# A minibinder on the loops of a Chitinophaga thioredoxin

The surface this binder covered was made mostly of loops, with a short piece of helix alongside. It offered nonpolar side chains, exposed backbone and a few charges around the rim. It belonged to a Chitinophaga protein annotated as a thiol-disulfide isomerase or thioredoxin. Every structure and binding outcome we will discuss was computed, with nothing measured at the bench.

Here is the target sequence: MSRLFFCALLSGILSVHTLSAQLIASANVMSAGRLKDYKGKTFTVKPAGKPVVYIFLSPECPLCKNYAPVLQEMQRKYKDVQFYGIISGRTFTQSEVAEYAKDYNITFPILMDTDKKVATYLNATVTPEALLIGNNGKEYYRGLIDDWVTGLGTKRVKATRKYLEQAINNFLTGNELVSQTTPIGCLISNY

And here is the 87-residue starting binder: NPDMEVLRVMSTMVGAEGERYALFAVRVDGKERYVALKIDPETGELDDDPIFVDDDFSPSPFSDLSPEERERLKAAYVERLKELARQ

Backbone model:
Amino acid sequence: MSRLFFCALLSGILSVHTLSAQLIASANVMSAGRLKDYKGKTFTVKPAGKPVVYIFLSPECPLCKNYAPVLQEMQRKYKDVQFYGIISGRTFTQSEVAEYAKDYNITFPILMDTDKKVATYLNATVTPEALLIGNNGKEYYRGLIDDWVTGLGTKRVKATRKYLEQAINNFLTGNELVSQTTPIGCLISNY
Amino acid sequence: NPDMEVLRVMSTMVGAEGERYALFAVRVDGKERYVALKIDPETGELDDDPIFVDDDFSPSPFSDLSPEERERLKAAYVERLKELARQ
């Protein structure tokens, strides 16, 4: 735990100096780990008792619009998993996110990551991009929701590989397989 | 016969092999549609061959743009890049 020791606790502290670096990083994670949704309600983003699915979304992205029903059904099916939509950057207002949630009947919380702290912490670059984080804080999956879309303007009749759902099922049944895919979609804005 | 109207230049899209596209929202025949032009990875210039998609991400029946419509997309893209560079 040497990286936890480098912050302001360095002066007069019983332990050596590297703990402060990890405490500062932990404080930054805690700060990035509390976000408001588009309604102004505050959520602690870090897993607490349940595994979490984070889905980076953009209201304007056609894929994010088309995957909304799939995600909504999955959230309904897997009640032991917390789902969070994450809107990263300053491109979209709370009102625009509210309209997106209404139009696509999304009932899981959609959090405003205006400063991109969650996207930066999780290294997310694309929407939609899904991550499964266990209640132990470990990443079990990142990438595509499924293989329905194979390229821009190219899709299967229906998905043949349900990557996110399979990762959820593996985790919930004690199979600690770690996997990833390369997401397709819109780049998260630098703005 | 109504012309294409450029509504907005949207986020850059990324394909499965890392290919990049400029994505546009356009209005054609009273409907909002999506058009993508591939970005040349070496020059940053937009390809001439549009990819139309409907709101369900399927190929759109509108597969052609006039040369004038293509130039409007490219002009809109350039203006968006200038706007972003000033922020």
């Amino acid at each position: 735990m040497s990286r936890l020791f480098f912050c302001a606790l360095l002066s007069g502290i019983l332990s050596v100096h590297t703990l402060s670096a990890q405490l500062i990083a932990s404080a930054n994670v805690m700060s990035a780990g509390r976000l408001k949704d588009y309604k102004g309600k505050t959520f602690t983003v870090k897993p607490a008792g349940k595994p979490v699915v984070y889905i980076f979304l953009s209201p304007e992205c056609p894929l994010c619009k088309n995957y909304a029903p799939v995600l909504q059904e999955m959230q309904r099916k897997y009640k032991d998993v917390q789902f969070y939509g994450i809107i990263s950057g300053r491109t979209f207002t709370q009102s625009e996110v509210a309209e997106y949630a209404k139009d696509y009947n999304i009932t899981f919380p959609i959090l405003m990551d205006t400063d991109k702290k969650v996207a930066t912490y999780l290294n997310a670059t694309v929407t939609p991009e899904a991550l499964l984080i266990g209640n132990n804080g470990k990443e079990y999956y990142r990438g595509l929701i499924d293989d329905w879309v194979t390229g821009l303007g190219t899709k299967r009749v229906k998905a043949t590989r349900k990557y996110l759902e399979q990762a959820i099922n593996n985790f919930l049944t004690g199979n600690e397989l770690v996997s990833q895919t390369t997401p397709i979609g819109c780049l998260i804005s630098n703005y | 016969n109504p012309d294409m109207e450029v509504l907005r230049v949207m986020s850059t899209m990324v394909g499965a092999e890392g290919e990049r596209y400029a994505l546009f929202a356009v209005r054609v025949d009273g409907k909002e549609r999506y058009v993508a032009l591939k970005i040349d990875p070496e020059t940053g210039e937009l390809d001439d061959d549009p990819i139309f998609v409907d709101d369900d991400f399927s190929p759109s029946p509108f597969s052609d743009l006039s040369p004038e419509e293509r130039e409007r997309l490219k002009a809109a893209y350039v203006e968006r890049l200038k706007e972003l560079a000033r922020q």

In the starting model, binder residues 12 to 14 ran along the target's Gly185 to Leu187, joined backbone to backbone. The binder's sheet lay against the target's Pro62 and Leu152, and binder loop residues 55 to 57 reached toward the target's Asn66, Val149 and Lys155. Each variant was made from the best design so far, which we will call the reference, and compared with it. All changes were in the binder.

## The rim near the target's Lys155

We began with Y21L and D56S, and the predicted outcome was no real change in binding. On the binder's third strand, leucine touched the target's Leu152 as tyrosine had. In the loop, serine gave up the aspartate's salt bridge and backbone hydrogen bond to the target's Lys155. Binder Ala36 and Ile51 also lost touch with Leu152, and the starting design remained the reference.

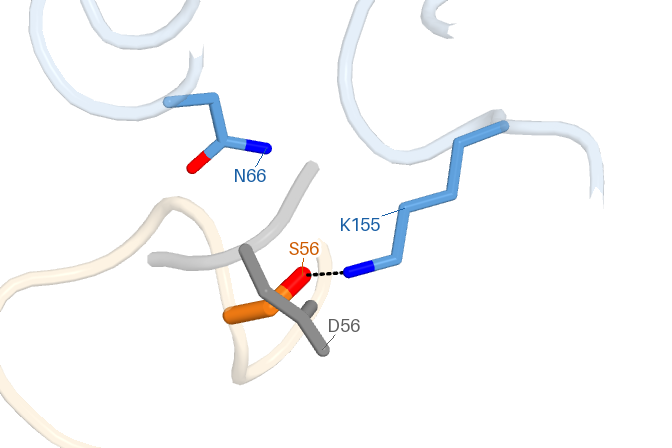
D56S near the target's Asn66 and Lys155, with the old side chain gray, the new one orange and target residues blue. The close-ups each come from a single predicted structure, whose polar contacts are dashed; the text follows the consensus of the predictions, so the two can differ.

Following D56L, the target was predicted to be bound about as well as by the reference. Leucine traded both polar links to the target's Lys155 for nonpolar contact with its Val149. An exposed salt bridge competes with water, which may be why it was so easily exchanged. We did not keep the change.

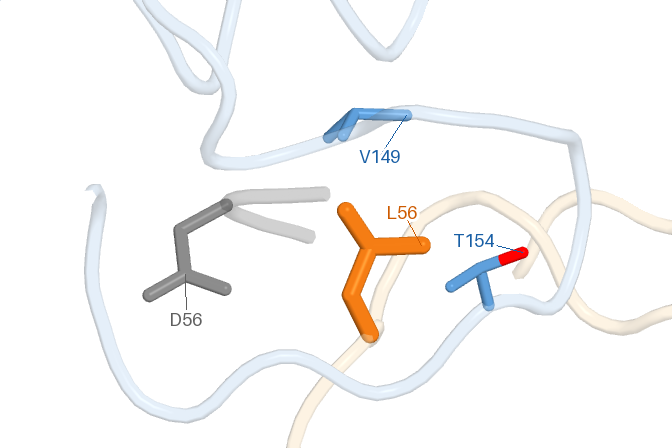
D56L by the target's Val149 and Thr154, with the old binder laid onto the new pose.

With D56Q, the binder was expected to hold the target just as before. Glutamine left the target's Lys155 and hydrogen-bonded with its Asn66, while binder Phe57 picked up the target's Tyr104. This loop seemed to have several comparable ways of settling, and the reference stayed.

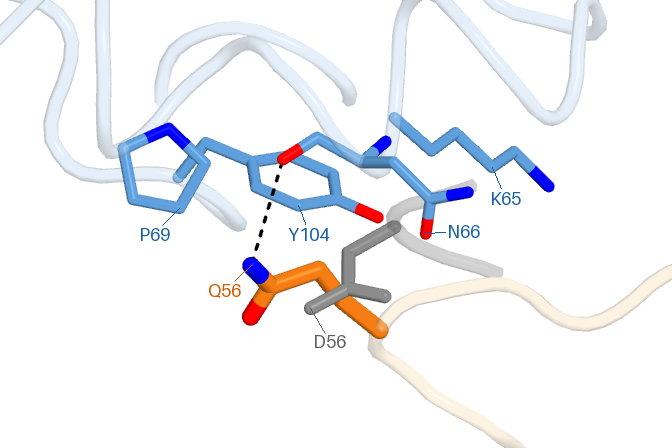
D56Q with the target's Lys65, Asn66, Pro69 and Tyr104, the old binder superimposed on the new pose.

## The binder's strand edge and neighboring loops

The modelled outcome of T12V with V53F was a gain in binding. At binder position 12, valine preserved threonine's backbone hydrogen bond and packing with the target's Leu187. On the fifth strand, Val53 had only grazed the target's Gly153, whereas phenylalanine reached Pro62, Leu152 and Gly153. A ring spanning the target's helix and loop was a plausible explanation, but neither change was tested alone. This variant became the reference.

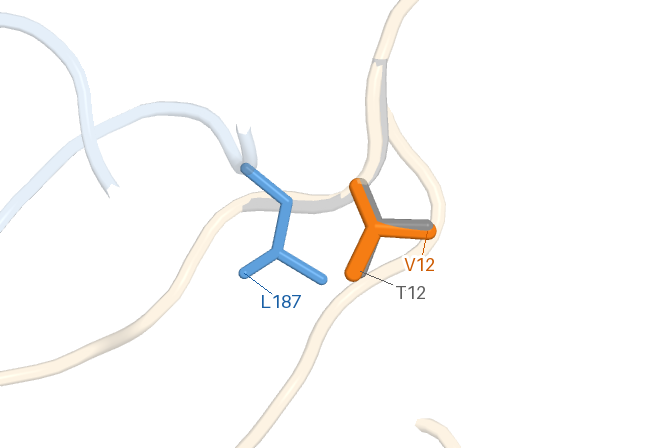
T12V beside the target's Leu187.

Following A16P and F57L, predicted binding stayed level with the reference. Proline in the binder's loop kept alanine's contact with the target's Ile184 and added Gly151. Binder Phe57 had by now been lying against the target's Pro62, Leu63, Trp148, Val149, Leu152 and Gly153, and leucine left all of these for Tyr104. Several polar links also disappeared, so the contacts did not explain the tie. Neither change was retained.

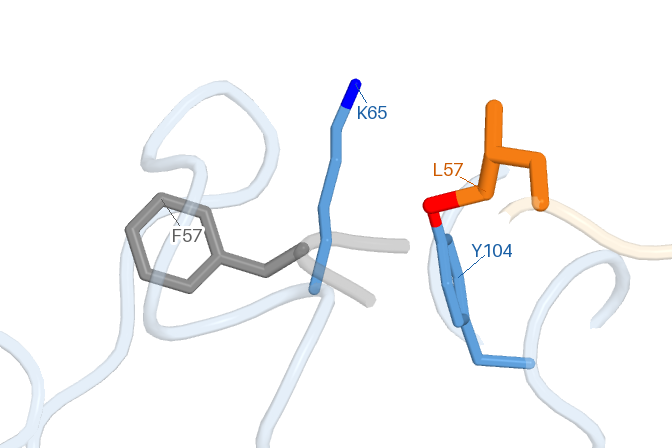
F57L with the target's Lys65 and Tyr104, the old binder laid onto the new pose.

With V12A and L23R, the binder was predicted to bind less avidly. Alanine retained the backbone bond and packing with the target's Leu187, though it offered less surface. On the third strand, arginine replaced leucine's packing against the target's Pro62 with a hydrogen bond to the backbone of Glu60, and binder Phe53 lost Pro62 too. Putting a charge beside that nonpolar ring may have been costly, but the smaller alanine could have contributed. We set both aside.

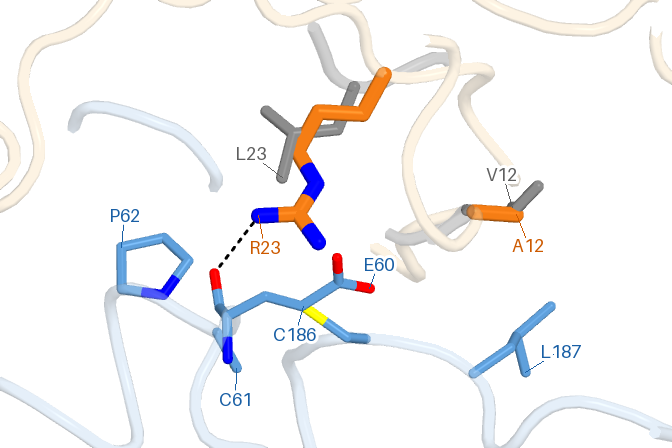
V12A and L23R with the target's Glu60, Cys61, Pro62, Cys186 and Leu187.

The computed outcome of M13L with F57Y was essentially unchanged binding. On the second strand, leucine kept methionine's contacts with the target's Leu152, Gly185 and Cys186 but missed Leu63. Tyrosine at 57 retained only the target's Leu63 and Val149 from phenylalanine's patch, and added a backbone hydrogen bond to Asn66. The reference stood.

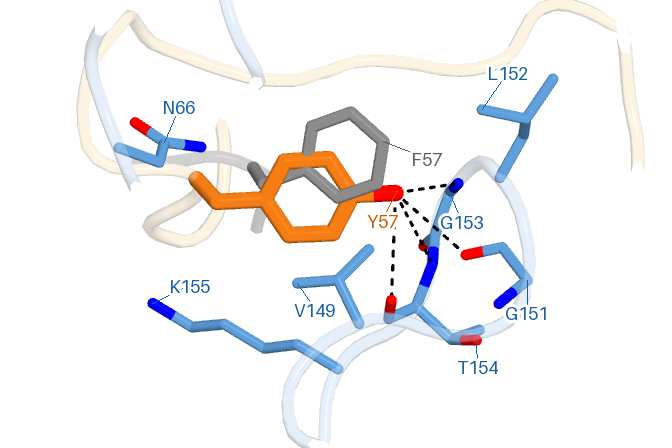
F57Y among the target's Asn66, Val149 and Gly151 through Lys155.

Following V14P and F57A, the target was predicted to be bound far worse than by the reference. No reliable bound structure emerged, so we could only reason from the old contacts. Binder Val14 had packed against the target's Val126 and Leu187 and made a backbone hydrogen bond with Gly185. Proline has no amide hydrogen and fits poorly within a strand, so it may have broken that pairing. Alanine also removed the ring at 57, so the cause remained uncertain. Both changes were dropped.

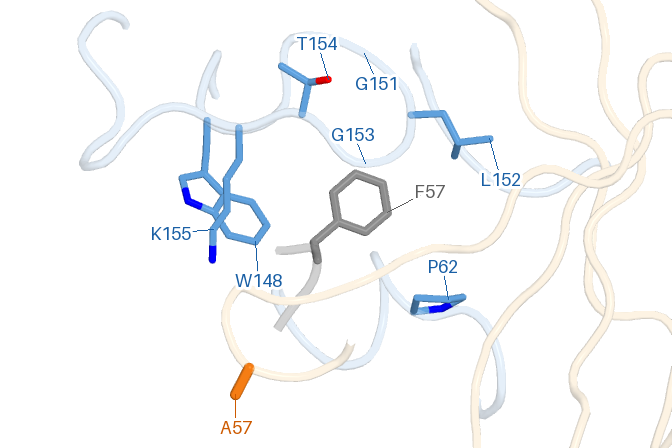
F57A laid onto the earlier design's pose, with the target's Pro62, Trp148 and Gly151 through Lys155.

## Around the target's Leu152 loop

With A36T, the binder was expected to bind much as before. Alanine on the fourth strand had touched the target's Leu152, while threonine found no consistent partner. Binder Ile51 lost Leu152 as well, and binder Phe53 lost the target's Pro62. These individual contacts were apparently dispensable, and we kept the reference.

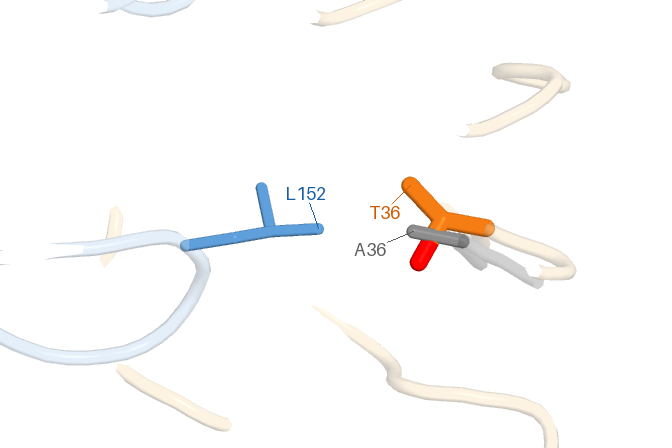
A36T and the target's Leu152.

The predicted outcome of A16Q with F57D was no appreciable shift in binding. Glutamine touched the target's Ile184 as alanine had. Aspartate abandoned all of phenylalanine's contacts, and neighboring binder residues lost hydrogen bonds to the target's Asn66 and Lys155. Binder Phe53 gained the target's Leu63, perhaps compensating in part. The ring at 57 did not appear essential here, but the pair was not carried forward.

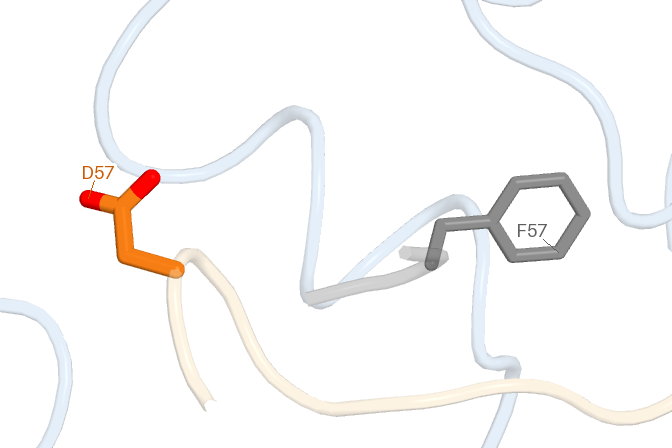
F57D, with the old binder laid onto the new pose and no target residue close enough to draw.

Following D56S, this time alone, modelled binding matched the reference. Serine kept the backbone hydrogen bond to the target's Lys155 and lost only the salt bridge. That again suggested the charge pair contributed little. Binder Asp56 stayed in place.

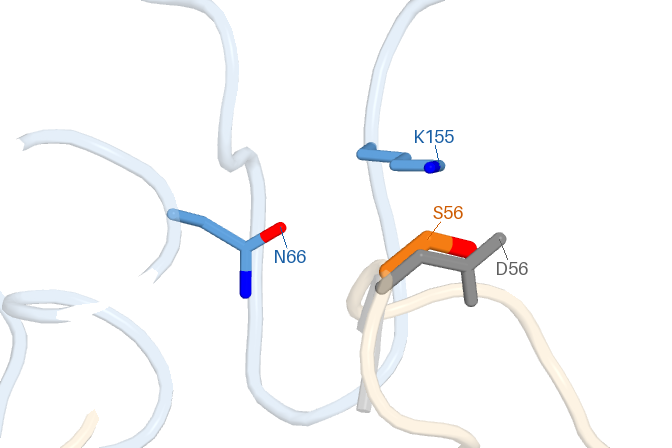
D56S beside the target's Asn66 and Lys155.

## Along the target's Glu60 to Asn66

With M13F, the binder was predicted to bind the target more avidly. Like methionine, phenylalanine touched the target's Leu63, Leu152 and Gly185, though it no longer touched Cys186. Binder Met10 gained the target's Pro62, while binder Ala16 and Phe57 loosened from its Ile184 and Trp148, respectively. This change came alone, so it earned the credit. A broad, rigid ring may have filled the space between the target's leucines better than a flexible chain did. This became the new reference.

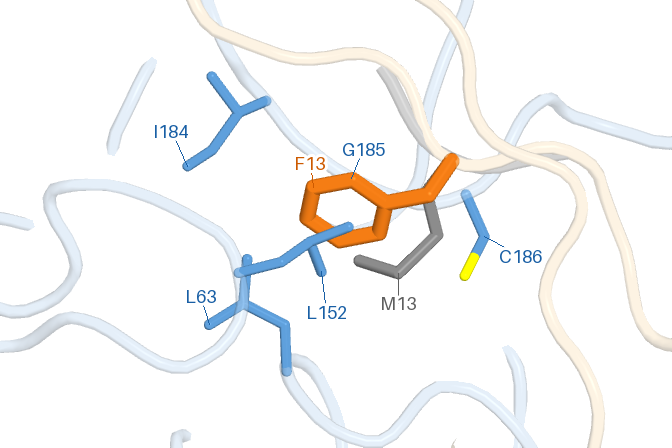
M13F among the target's Leu63, Leu152, Ile184, Gly185 and Cys186.

The computed outcome of R8G with L23H was a loss of binding. Glycine on the first strand removed arginine's salt bridge to the target's Glu60, while histidine still touched its Pro62, as leucine had. Binder Met10 lost both Glu60 and Pro62, and binder Ser11 lost its hydrogen bond to the target's Leu187. The missing charge, a more flexible strand or the more polar residue at 23 could each have mattered. We kept neither change.

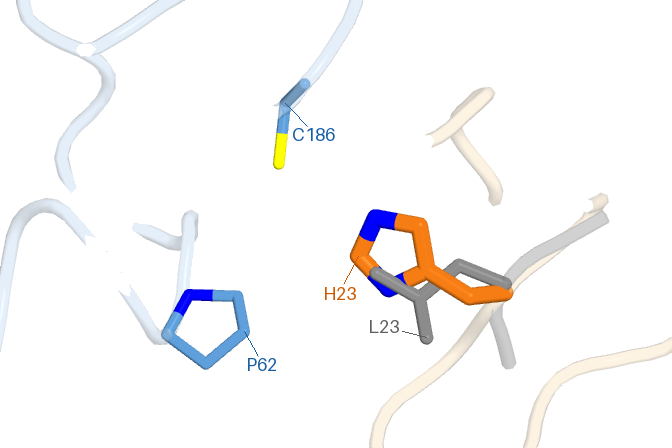
L23H with the target's Pro62 and Cys186.

Following D55V, the target was expected to be bound as well as by the reference. Valine preserved the loop's backbone hydrogen bond to the target's Asn66 and added packing against its Pro62 and Lys65, while binder Asp56 lost its salt bridge. The extra packing brought no net predicted benefit, and the reference held.

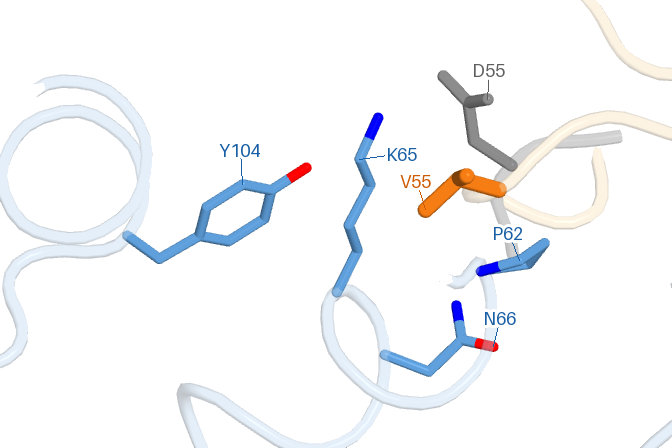
D55V with the target's Pro62, Lys65, Asn66 and Tyr104.

With A16V and F57V, the binder was predicted to hold the target less avidly. Valine at 16 packed against the target's Ile184, which alanine had only brushed. Valine at 57 lost phenylalanine's contacts with the target's Pro62, Leu63, Val149 and Leu152, and binder Met10 slipped from Pro62. Yet aspartate at 57 had lost its contacts without penalty in an earlier reference, so the missing ring was not a sufficient explanation. The pair was discarded.

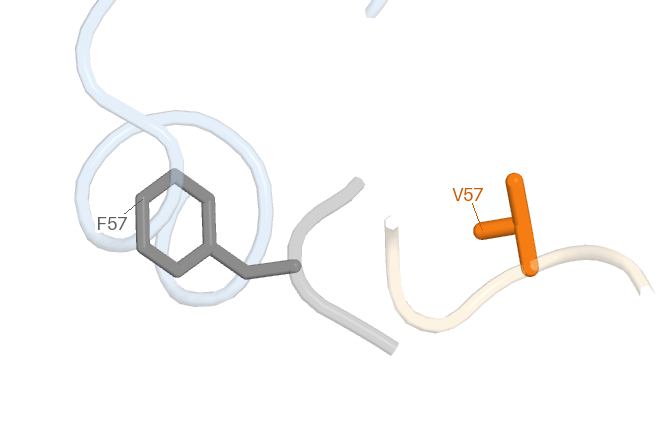
F57V, with the old binder laid onto the new pose and no target residue near enough to show.

## What this target asked of a binder

The best design carried T12V, M13F and V53F. It had a confidently modelled interface and was predicted to bind better than the starting design.

Its sequence was: NPDMEVLRVMSVFVGAEGERYALFAVRVDGKERYVALKIDPETGELDDDPIFFDDDFSPSPFSDLSPEERERLKAAYVERLKELARQ

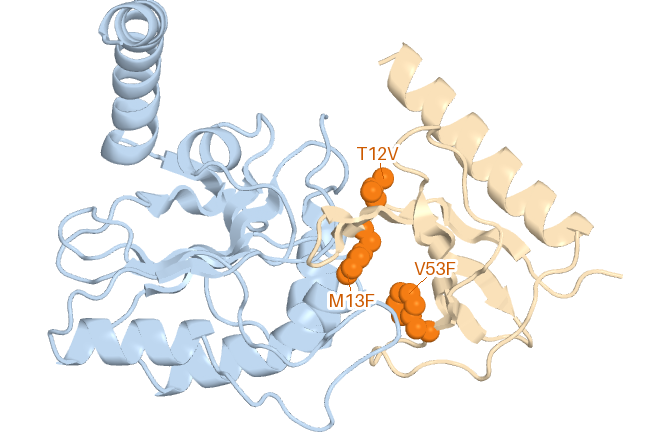
The whole final complex, with the target pale blue, the binder pale orange and side chains that differ from the start as orange spheres.

The predictions favored a backbone edge paired with the target's Gly185 and Leu187, supplied by binder positions 12 to 14, with valines at 12 and 14 resting on Leu187. They also favored aromatic bulk over the target's Pro62, Leu63 and Leu152. Phenylalanine at binder position 13 had the clearest support, while phenylalanine at 53 helped only as far as we could tell from its pairing with T12V.

The binder's loop at 55 to 57 was more forgiving. Position 56 accepted polar and nonpolar side chains, and its salt bridge to the target's Lys155 appeared optional. Position 57 tolerated several replacements, although the variants carrying alanine or valine there fared worse.

The cautions all came from paired changes, so they remained inferences. The predictions favored keeping binder Arg8 opposite the target's Glu60, keeping a nonpolar leucine at 23 against the target's Pro62, and above all avoiding proline at 14, where the two backbones met.